Biochemist: Which surface of the target, an anti-sigma factor antagonist from Bacteroidaceae, does our nanobody cover?

The target sequence is MNVAIIQNGEETVAKVDGRLDTLSATELGDSLSAYTCTPQINLVLDCSGLEYISSAGLRILLMLHKSIVSKKGKFILRHLNPEVKSVFDMTGFSQILTLE

The starting nanobody is QVQLVESGGGPVEAGGSLRLSCAASGRTSSIKSMAWFRQAPGKEREFLSVLNWKDGSVSIADSVKGRFTMSRDPAKITVYLQMNGLKPEDTAVYYCAASIYNARGIVGMEELYDDWGQGTQVTVSS

In silico complex, binder last:
């Protein structure tokens, strides 16, 4: 999995490519740790290159969400493809996370 | 904040039955699901069952399906775990947990549950 981070005005945009599975979930968490510790962060996950997500991937997204929200930040996922979006719908994560 | 108190644990002979209770208090209006987990000494915490508060539906882990059932008291914010045919390997601390999320399909994810009870010990003798 590749993660590229860009400041876009008030948004910190993390573009993710590939598969979010057991190994890459840890890598994603590590890559974003500085931003999840930042109070009131506006973090956007650009998922246009995200091809697959496992339960471990959903777990890390939930933990990022909780960390960011606890510090009064925003965590937003954008551009999920239909196959990945259906995983969020079937698991109920579309009601937990902010998907745009 | 939700406070969860488990009760009903204790010693029981193999083949016996126990009924655990978990009473919720505090900000209970936010609860969307309640679950049972257990943890045997030296093992990871194991998901057992979850109840969706809105519709009362229950999911039970395959390892205890047919022996354990979960229910609620519709008049109270209380859930139960009925355990039948108990075996020595069921010896564990049993935990109640509550979530403000209704994430069906990923029932054993501990990170969904923000409020946990202190646990009640179940000891099954051979």
């Amino acid at each position: 999995m590749n993660v590229a981070i860009i400041q876009n005005g008030e948004e910190t945009v993390a573009k993710v490519d590939g598969r979010l599975d057991t190994l890459s979930a840890t890598e994603l968490g590590d890559s974003l740790s500085a931003y999840t510790c930042t109070p009131q962060i506006n973090l956007v996950l650009d998922c246009s290159g995200l091809e697959y997500i496992s339960s471990a991937g959903l777990r890390i997204l939930l933990m990022l969400h909780k960390s960011i929200v606890s510090k009064k930040g925003k965590f937003i996922l954008r551009h999920l493809n239909p196959e990945v979006k259906s995983v969020f719908d079937m698991t109920g994560f579309s009601q937990i996370l902010t998907l745009e | 904040q939700v406070q969860l108190v488990e009760s009903g644990g204790g010693p029981v002979e193999a083949g016996g039955s126990l009924r655990l209770s978990c009473a919720a208090s505090g900000r209970t209006s936010s609860i969307k699901s309640m679950a049972w987990f257990r943890q045997a000494p030296g093992k990871e915490r194991e998901f057992l069952s979850v109840l969706n508060w809105k519709d009362g539906s229950v999911s039970i882990a395959d390892s205890v399906k047919g022996r354990f059932t979960m229910s609620r008291d519709p008049a109270k914010i209380t859930v139960y775990l009925q355990m039948n045919g108990l075996k020595p390997e069921d010896t564990a601390v049993y935990y109640c947990a509550a979530s403000i999320y209704n994430a069906r399909g990923i029932v054993g994810m501990e990170e969904l549950y923000d409020d946990w009870g202190q646990g009640t010990q179940v000891t099954v003798s051979s």

Structural biologist: A mostly helical patch, where the target's hydrophobic Leu58, Leu62, Met63, Phe93 and Ile96 are accompanied by basic Arg59 and Lys66. The nanobody meets it through its CDR3 loop. Numbering is sequential along each chain, not by an antibody scheme. All these structures and outcomes are computed predictions, so real binding may differ.

Biochemist: What comes of proline in place of Ile100 and methionine in place of Ile106, both in CDR3?

Structural biologist: The pair is predicted to improve binding and becomes the current lead. Met106 keeps isoleucine's contacts with target Ser55 and Thr91 and also reaches Phe93, plausibly because it is longer and more flexible. The nanobody's Tyr101 gains target Leu62. Pro100 makes no lasting contact but may stiffen the loop, so either replacement could be responsible.

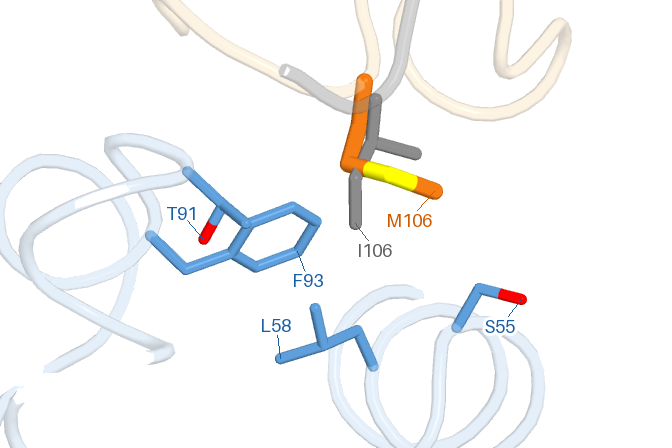
Methionine in place of Ile106 near target Ser55, Leu58, Thr91 and Phe93, with the old side chain gray, the new one orange and target residues blue. These views use one predicted model apiece and draw its polar contacts as dashes; the discussion ignores those that don't recur across predictions.

Biochemist: And isoleucine in place of Ala103, with phenylalanine in place of Gly105?

Structural biologist: That design is inferior by the score, so the current lead stays. Gly105 makes a backbone hydrogen bond with target Thr91, which phenylalanine trades for packing. Ile103 loses alanine's faint contacts, and the nanobody's Met106 leaves target Ser55. The extra bulk may displace the loop.

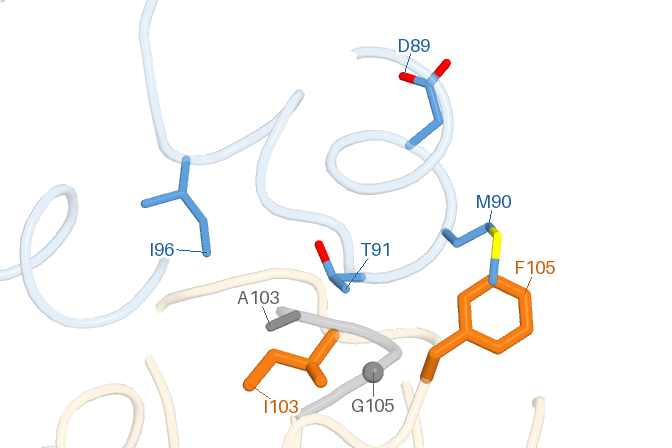
Isoleucine at 103 and phenylalanine at 105, with target Asp89, Met90, Thr91 and Ile96.

Biochemist: Suppose phenylalanine in place of Gly105 comes with leucine in place of Met106.

Structural biologist: This step is predicted to impair binding and is dropped. Phe105 rests against target Met90, again without the backbone bond to Thr91. The shorter Leu106 retains target Thr91 and Phe93 but misses Ser55. Either loss could matter.

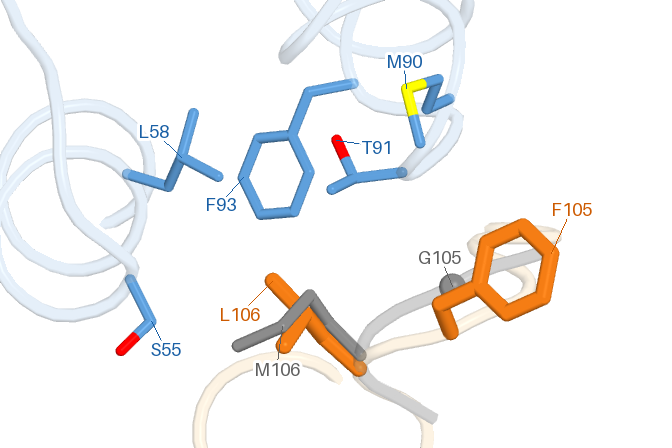
Phenylalanine at 105 and leucine at 106, with target Ser55, Leu58, Met90, Thr91 and Phe93.

Biochemist: How about lysine in place of Arg104 and threonine in place of Gly105?

Structural biologist: Together they are predicted to stabilize the complex, and both carry forward. Lysine gives up arginine's hydrogen bond to the backbone of target Asp89 but lies along Met90, Thr91 and Gly92. Both positions keep their backbone bonds to target Thr91, so the gain may come from added packing that preserves them.

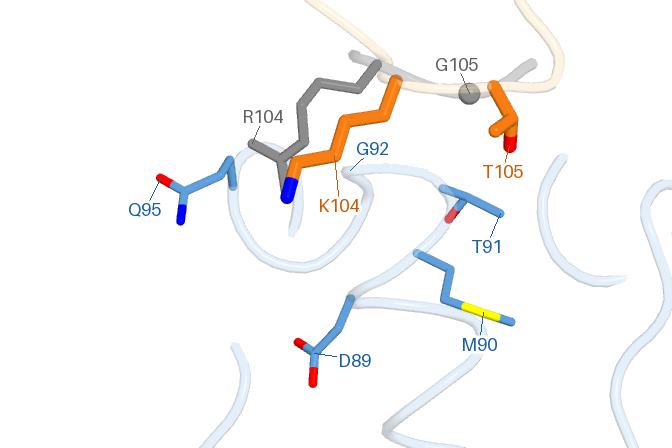
Lysine at 104 and threonine at 105, with target Asp89, Met90, Thr91, Gly92 and Gln95.

Biochemist: What about serine in place of Lys54 in CDR2, valine in place of Ala103 and glycine in place of Val107?

Structural biologist: The trio is superior by the score and becomes the current lead. None of the new residues touches the target consistently. The nanobody's Lys104 gains a hydrogen bond to the backbone of target Asp89, while losing its Met90 contact and its backbone bond to Thr91. These contacts don't clearly explain the gain.

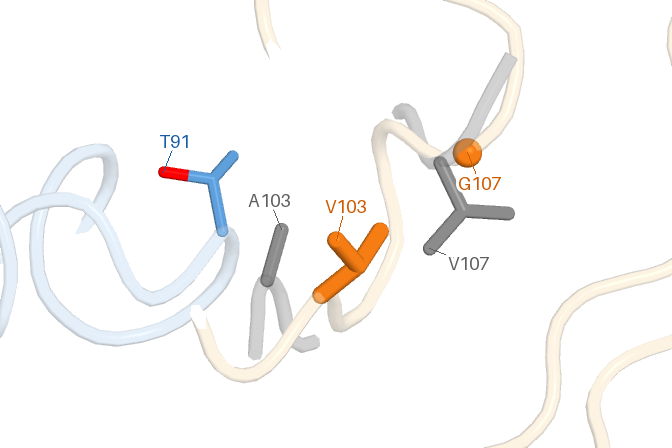
Valine at 103 and glycine at 107, with target Thr91.

Biochemist: Further along CDR3, what do glycine in place of Glu111 and isoleucine in place of Leu112 do?

Structural biologist: They are predicted to diminish binding sharply, and no reliable binding arrangement emerges. In the current lead, which stays, Glu111 lies against target Arg59 and Met63 and makes a backbone hydrogen bond to Lys66, while Leu112 meets Leu62. Glycine removes the side chain and isoleucine branches closer to the backbone, so either might loosen this packing.

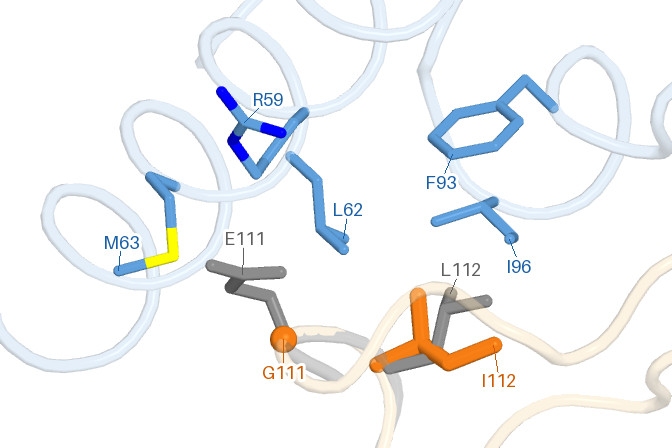
Glycine at 111 and isoleucine at 112, overlaid on the earlier pose, with target Arg59, Leu62, Met63, Phe93 and Ile96.

Biochemist: Take histidine in place of Tyr101, arginine in place of Lys104 and valine in place of Asp114.

Structural biologist: That combination is far inferior by the score and is discarded, its position on the target uncertain. Tyr101 normally covers target Leu62 and Ile96, which may suit the smaller, more polar histidine poorly. Valine cannot form Asp114's salt bridge to target Lys66. Arginine occupied 104 at the start, so it seems a less likely culprit.

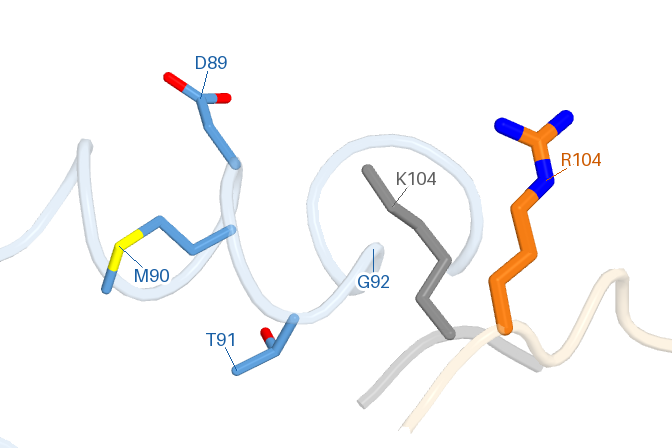
Arginine in place of Lys104, overlaid on the earlier pose, with target Asp89, Met90, Thr91 and Gly92.

Biochemist: What happens with arginine in place of Asn52 in CDR2 and asparagine in place of Asp114?

Structural biologist: Predicted binding is essentially unchanged, and the current lead stands. Neither residue at 52 makes a persistent contact. Asn114 turns the salt bridge with target Lys66 into a hydrogen bond, suggesting that a neutral polar partner can serve there.

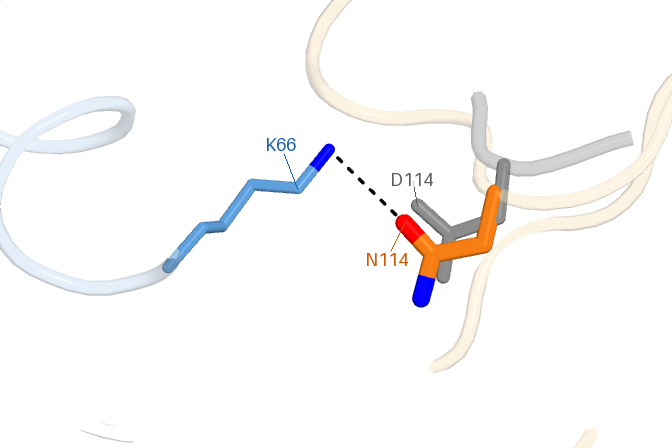
Asparagine in place of Asp114, with target Lys66.

Biochemist: And isoleucine in place of Thr105, alongside tryptophan in place of Glu111?

Structural biologist: This step is predicted to destabilize the complex severely and is not kept. No dependable pose remains to inspect. Thr105 only grazes target Met90 and Thr91, whereas Glu111 sits against Arg59 and Met63, where a large uncharged ring may fit badly.

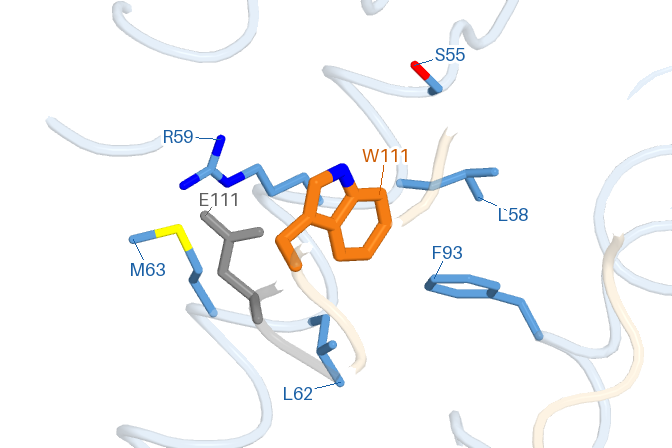
Tryptophan in place of Glu111, with target Ser55, Leu58, Arg59, Leu62, Met63 and Phe93.

Biochemist: What if we have isoleucine in place of both Pro100 and Met106?

Structural biologist: Restoring those starting residues is predicted to impair binding greatly, so proline and methionine stay. Ile106 touches target Thr91 and Phe93 but not Ser55, and the nanobody's Lys104 loses target Asp89, Thr91 and Gly92. Position 100 still makes no lasting contact. The original pair may have been supporting the neighbouring loop.

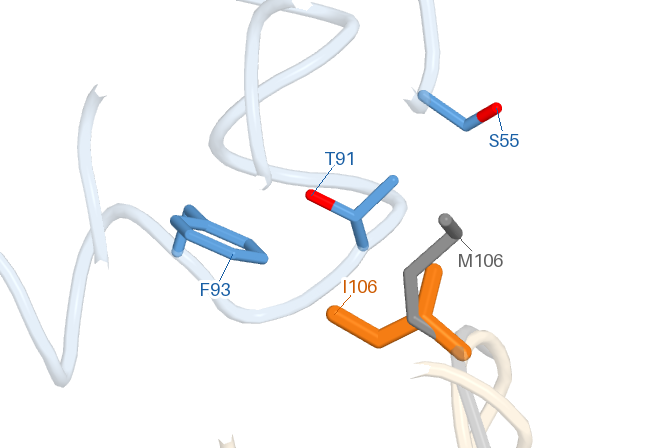
Isoleucine in place of Met106, with target Ser55, Thr91 and Phe93.

Biochemist: How does glutamine fare in place of both Met106 and Asp114?

Structural biologist: By the score it is far inferior, with no trustworthy pose, and it is set aside. Glutamine approaches methionine's length but would bring a polar amide against target Phe93. It also removes the charge facing target Lys66, although asparagine seemed tolerated there. That makes 106 the likelier cause, without isolating it.

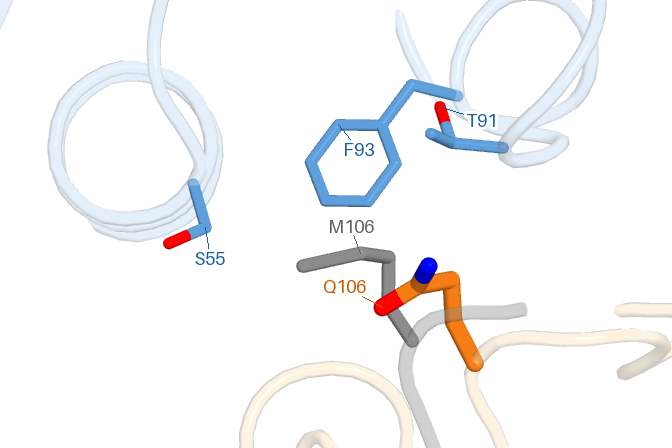
Glutamine in place of Met106, with target Ser55, Thr91 and Phe93.

Biochemist: Consider arginine in place of Lys104 with tryptophan in place of Glu111.

Structural biologist: A steep drop in binding is predicted, leaving the current lead in place. The nanobody again has no well-defined position. Both designs with Trp111 share this result, consistent with a poor fit beside target Arg59, though arginine might also disturb Lys104's contacts around target Thr91.

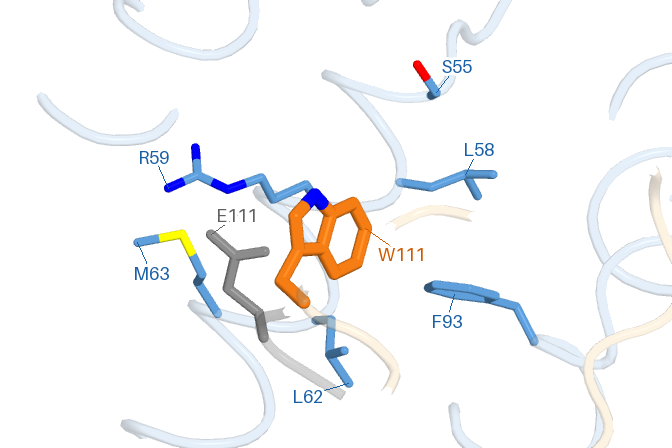
Tryptophan in place of Glu111, with target Ser55, Leu58, Arg59, Leu62, Met63 and Phe93.

Biochemist: What about phenylalanine in place of Thr105 and aspartate in place of Glu111?

Structural biologist: They are predicted to destabilize the complex greatly and are dropped. Asp111 keeps glutamate's contacts and forms a salt bridge with target Arg59. Phe105 presses on target Thr91, however, and the nanobody's Lys104 loses all its contacts. Crowding at 105 is a plausible explanation.

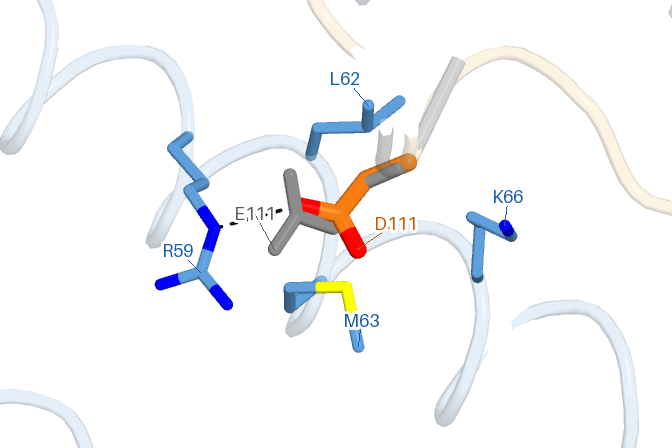
Aspartate in place of Glu111, with target Arg59, Leu62, Met63 and Lys66.

Biochemist: And arginine in place of both Asn52 and Asn102?

Structural biologist: This pair is predicted to boost binding and becomes the current lead. Neither asparagine touches the target consistently, nor does Arg52, while Arg102 in CDR3 just brushes target Gln95. So light a contact hardly explains the gain.

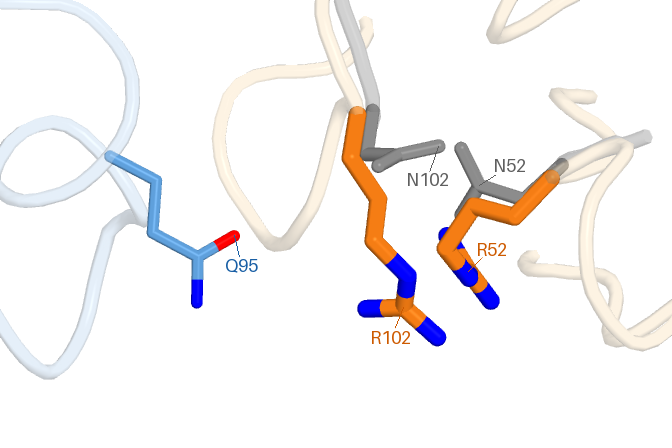
Arginines at 52 and 102, with target Gln95.

Biochemist: What follows from leucine in place of Tyr101 and tyrosine in place of Leu112?

Structural biologist: The exchange is far inferior by the score and is not adopted. It yields no reliable pose. Both original residues touch target Leu62, and Tyr101 also reaches Ile96. Leucine may underfill one site while tyrosine crowds the other, so shape probably matters alongside hydrophobicity.

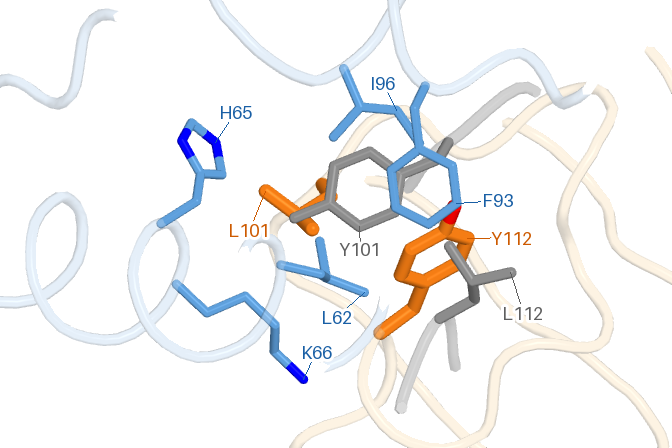
Leucine at 101 and tyrosine at 112, with target Leu62, His65, Lys66, Phe93 and Ile96.

Biochemist: How about histidine in place of Lys104 and isoleucine in place of Thr105?

Structural biologist: They are predicted to diminish binding substantially, so the current lead holds. His104 only skims target Met90, Thr91 and Gly92 and lacks lysine's bond to the Asp89 backbone, perhaps for want of reach. Ile105 contacts target Thr91 more firmly than threonine does, without rescuing the design.

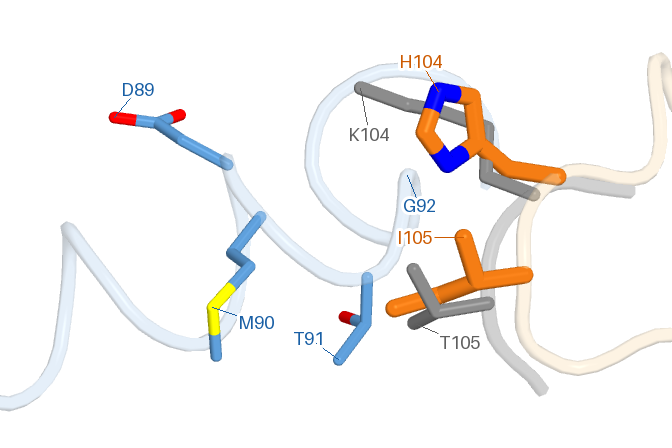
Histidine at 104 and isoleucine at 105, with target Asp89, Met90, Thr91 and Gly92.

Biochemist: And asparagine in place of Tyr101, threonine in place of Arg102 and aspartate in place of Glu111?

Structural biologist: This step is predicted to impair binding severely, leaves no credible pose and is discarded. Asparagine lacks the ring covering target Leu62 and Ile96, and threonine may not reach Gln95. Aspartate shortens the side chain now salt-bridged to target Arg59, but it made that bridge earlier, so I suspect the loss of tyrosine most.

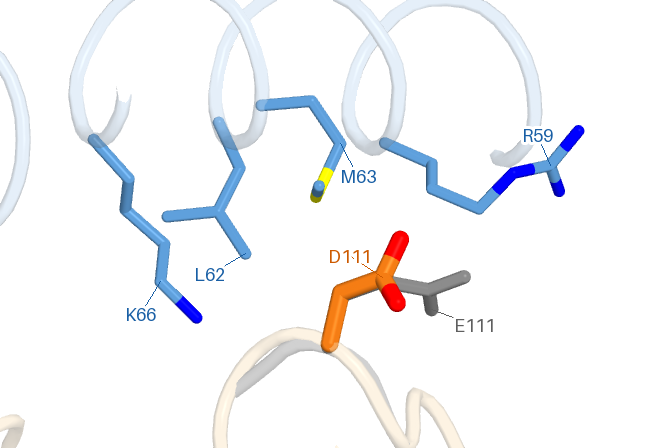
Aspartate in place of Glu111, overlaid on the earlier pose, with target Arg59, Leu62, Met63 and Lys66.

Biochemist: Which design is best overall?

Structural biologist: The current lead, far superior to the start by the score and with a confidently predicted interface. It carries Arg52, Ser54, Pro100, Arg102, Val103, Lys104, Thr105, Met106 and Gly107.

Its sequence is QVQLVESGGGPVEAGGSLRLSCAASGRTSSIKSMAWFRQAPGKEREFLSVLRWSDGSVSIADSVKGRFTMSRDPAKITVYLQMNGLKPEDTAVYYCAASPYRVKTMGGMEELYDDWGQGTQVTVSS

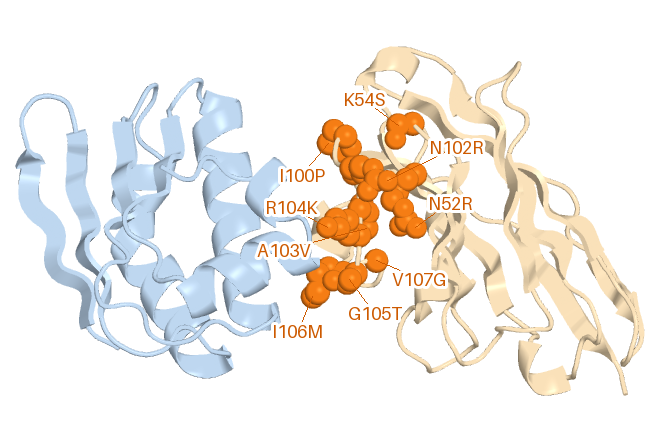
The whole final complex, with the target pale blue, the nanobody pale orange and side chains that differ from the start as orange spheres.

Biochemist: So what does this target want from a binder?

Structural biologist: The predictions favor a CDR3 with well-fitted hydrophobic side chains: aromatic Tyr101 on target Leu62 and Ile96, Leu112 on Leu62, and flexible Met106 on Ser55, Thr91 and Phe93. The nanobody's Met109, never varied, covers target Leu58, Arg59 and Phe93.

Among polar contacts, they favor a long Lys104 reaching the backbone of target Asp89, acidic Glu111 beside target Arg59, and aspartate or asparagine at 114 facing target Lys66. They disfavor large hydrophobic residues at 105, glycine or tryptophan at 111, shorter or polar residues at 106, and giving up Tyr101 or Leu112. Because replacements always come in groups, each of these preferences remains an inference.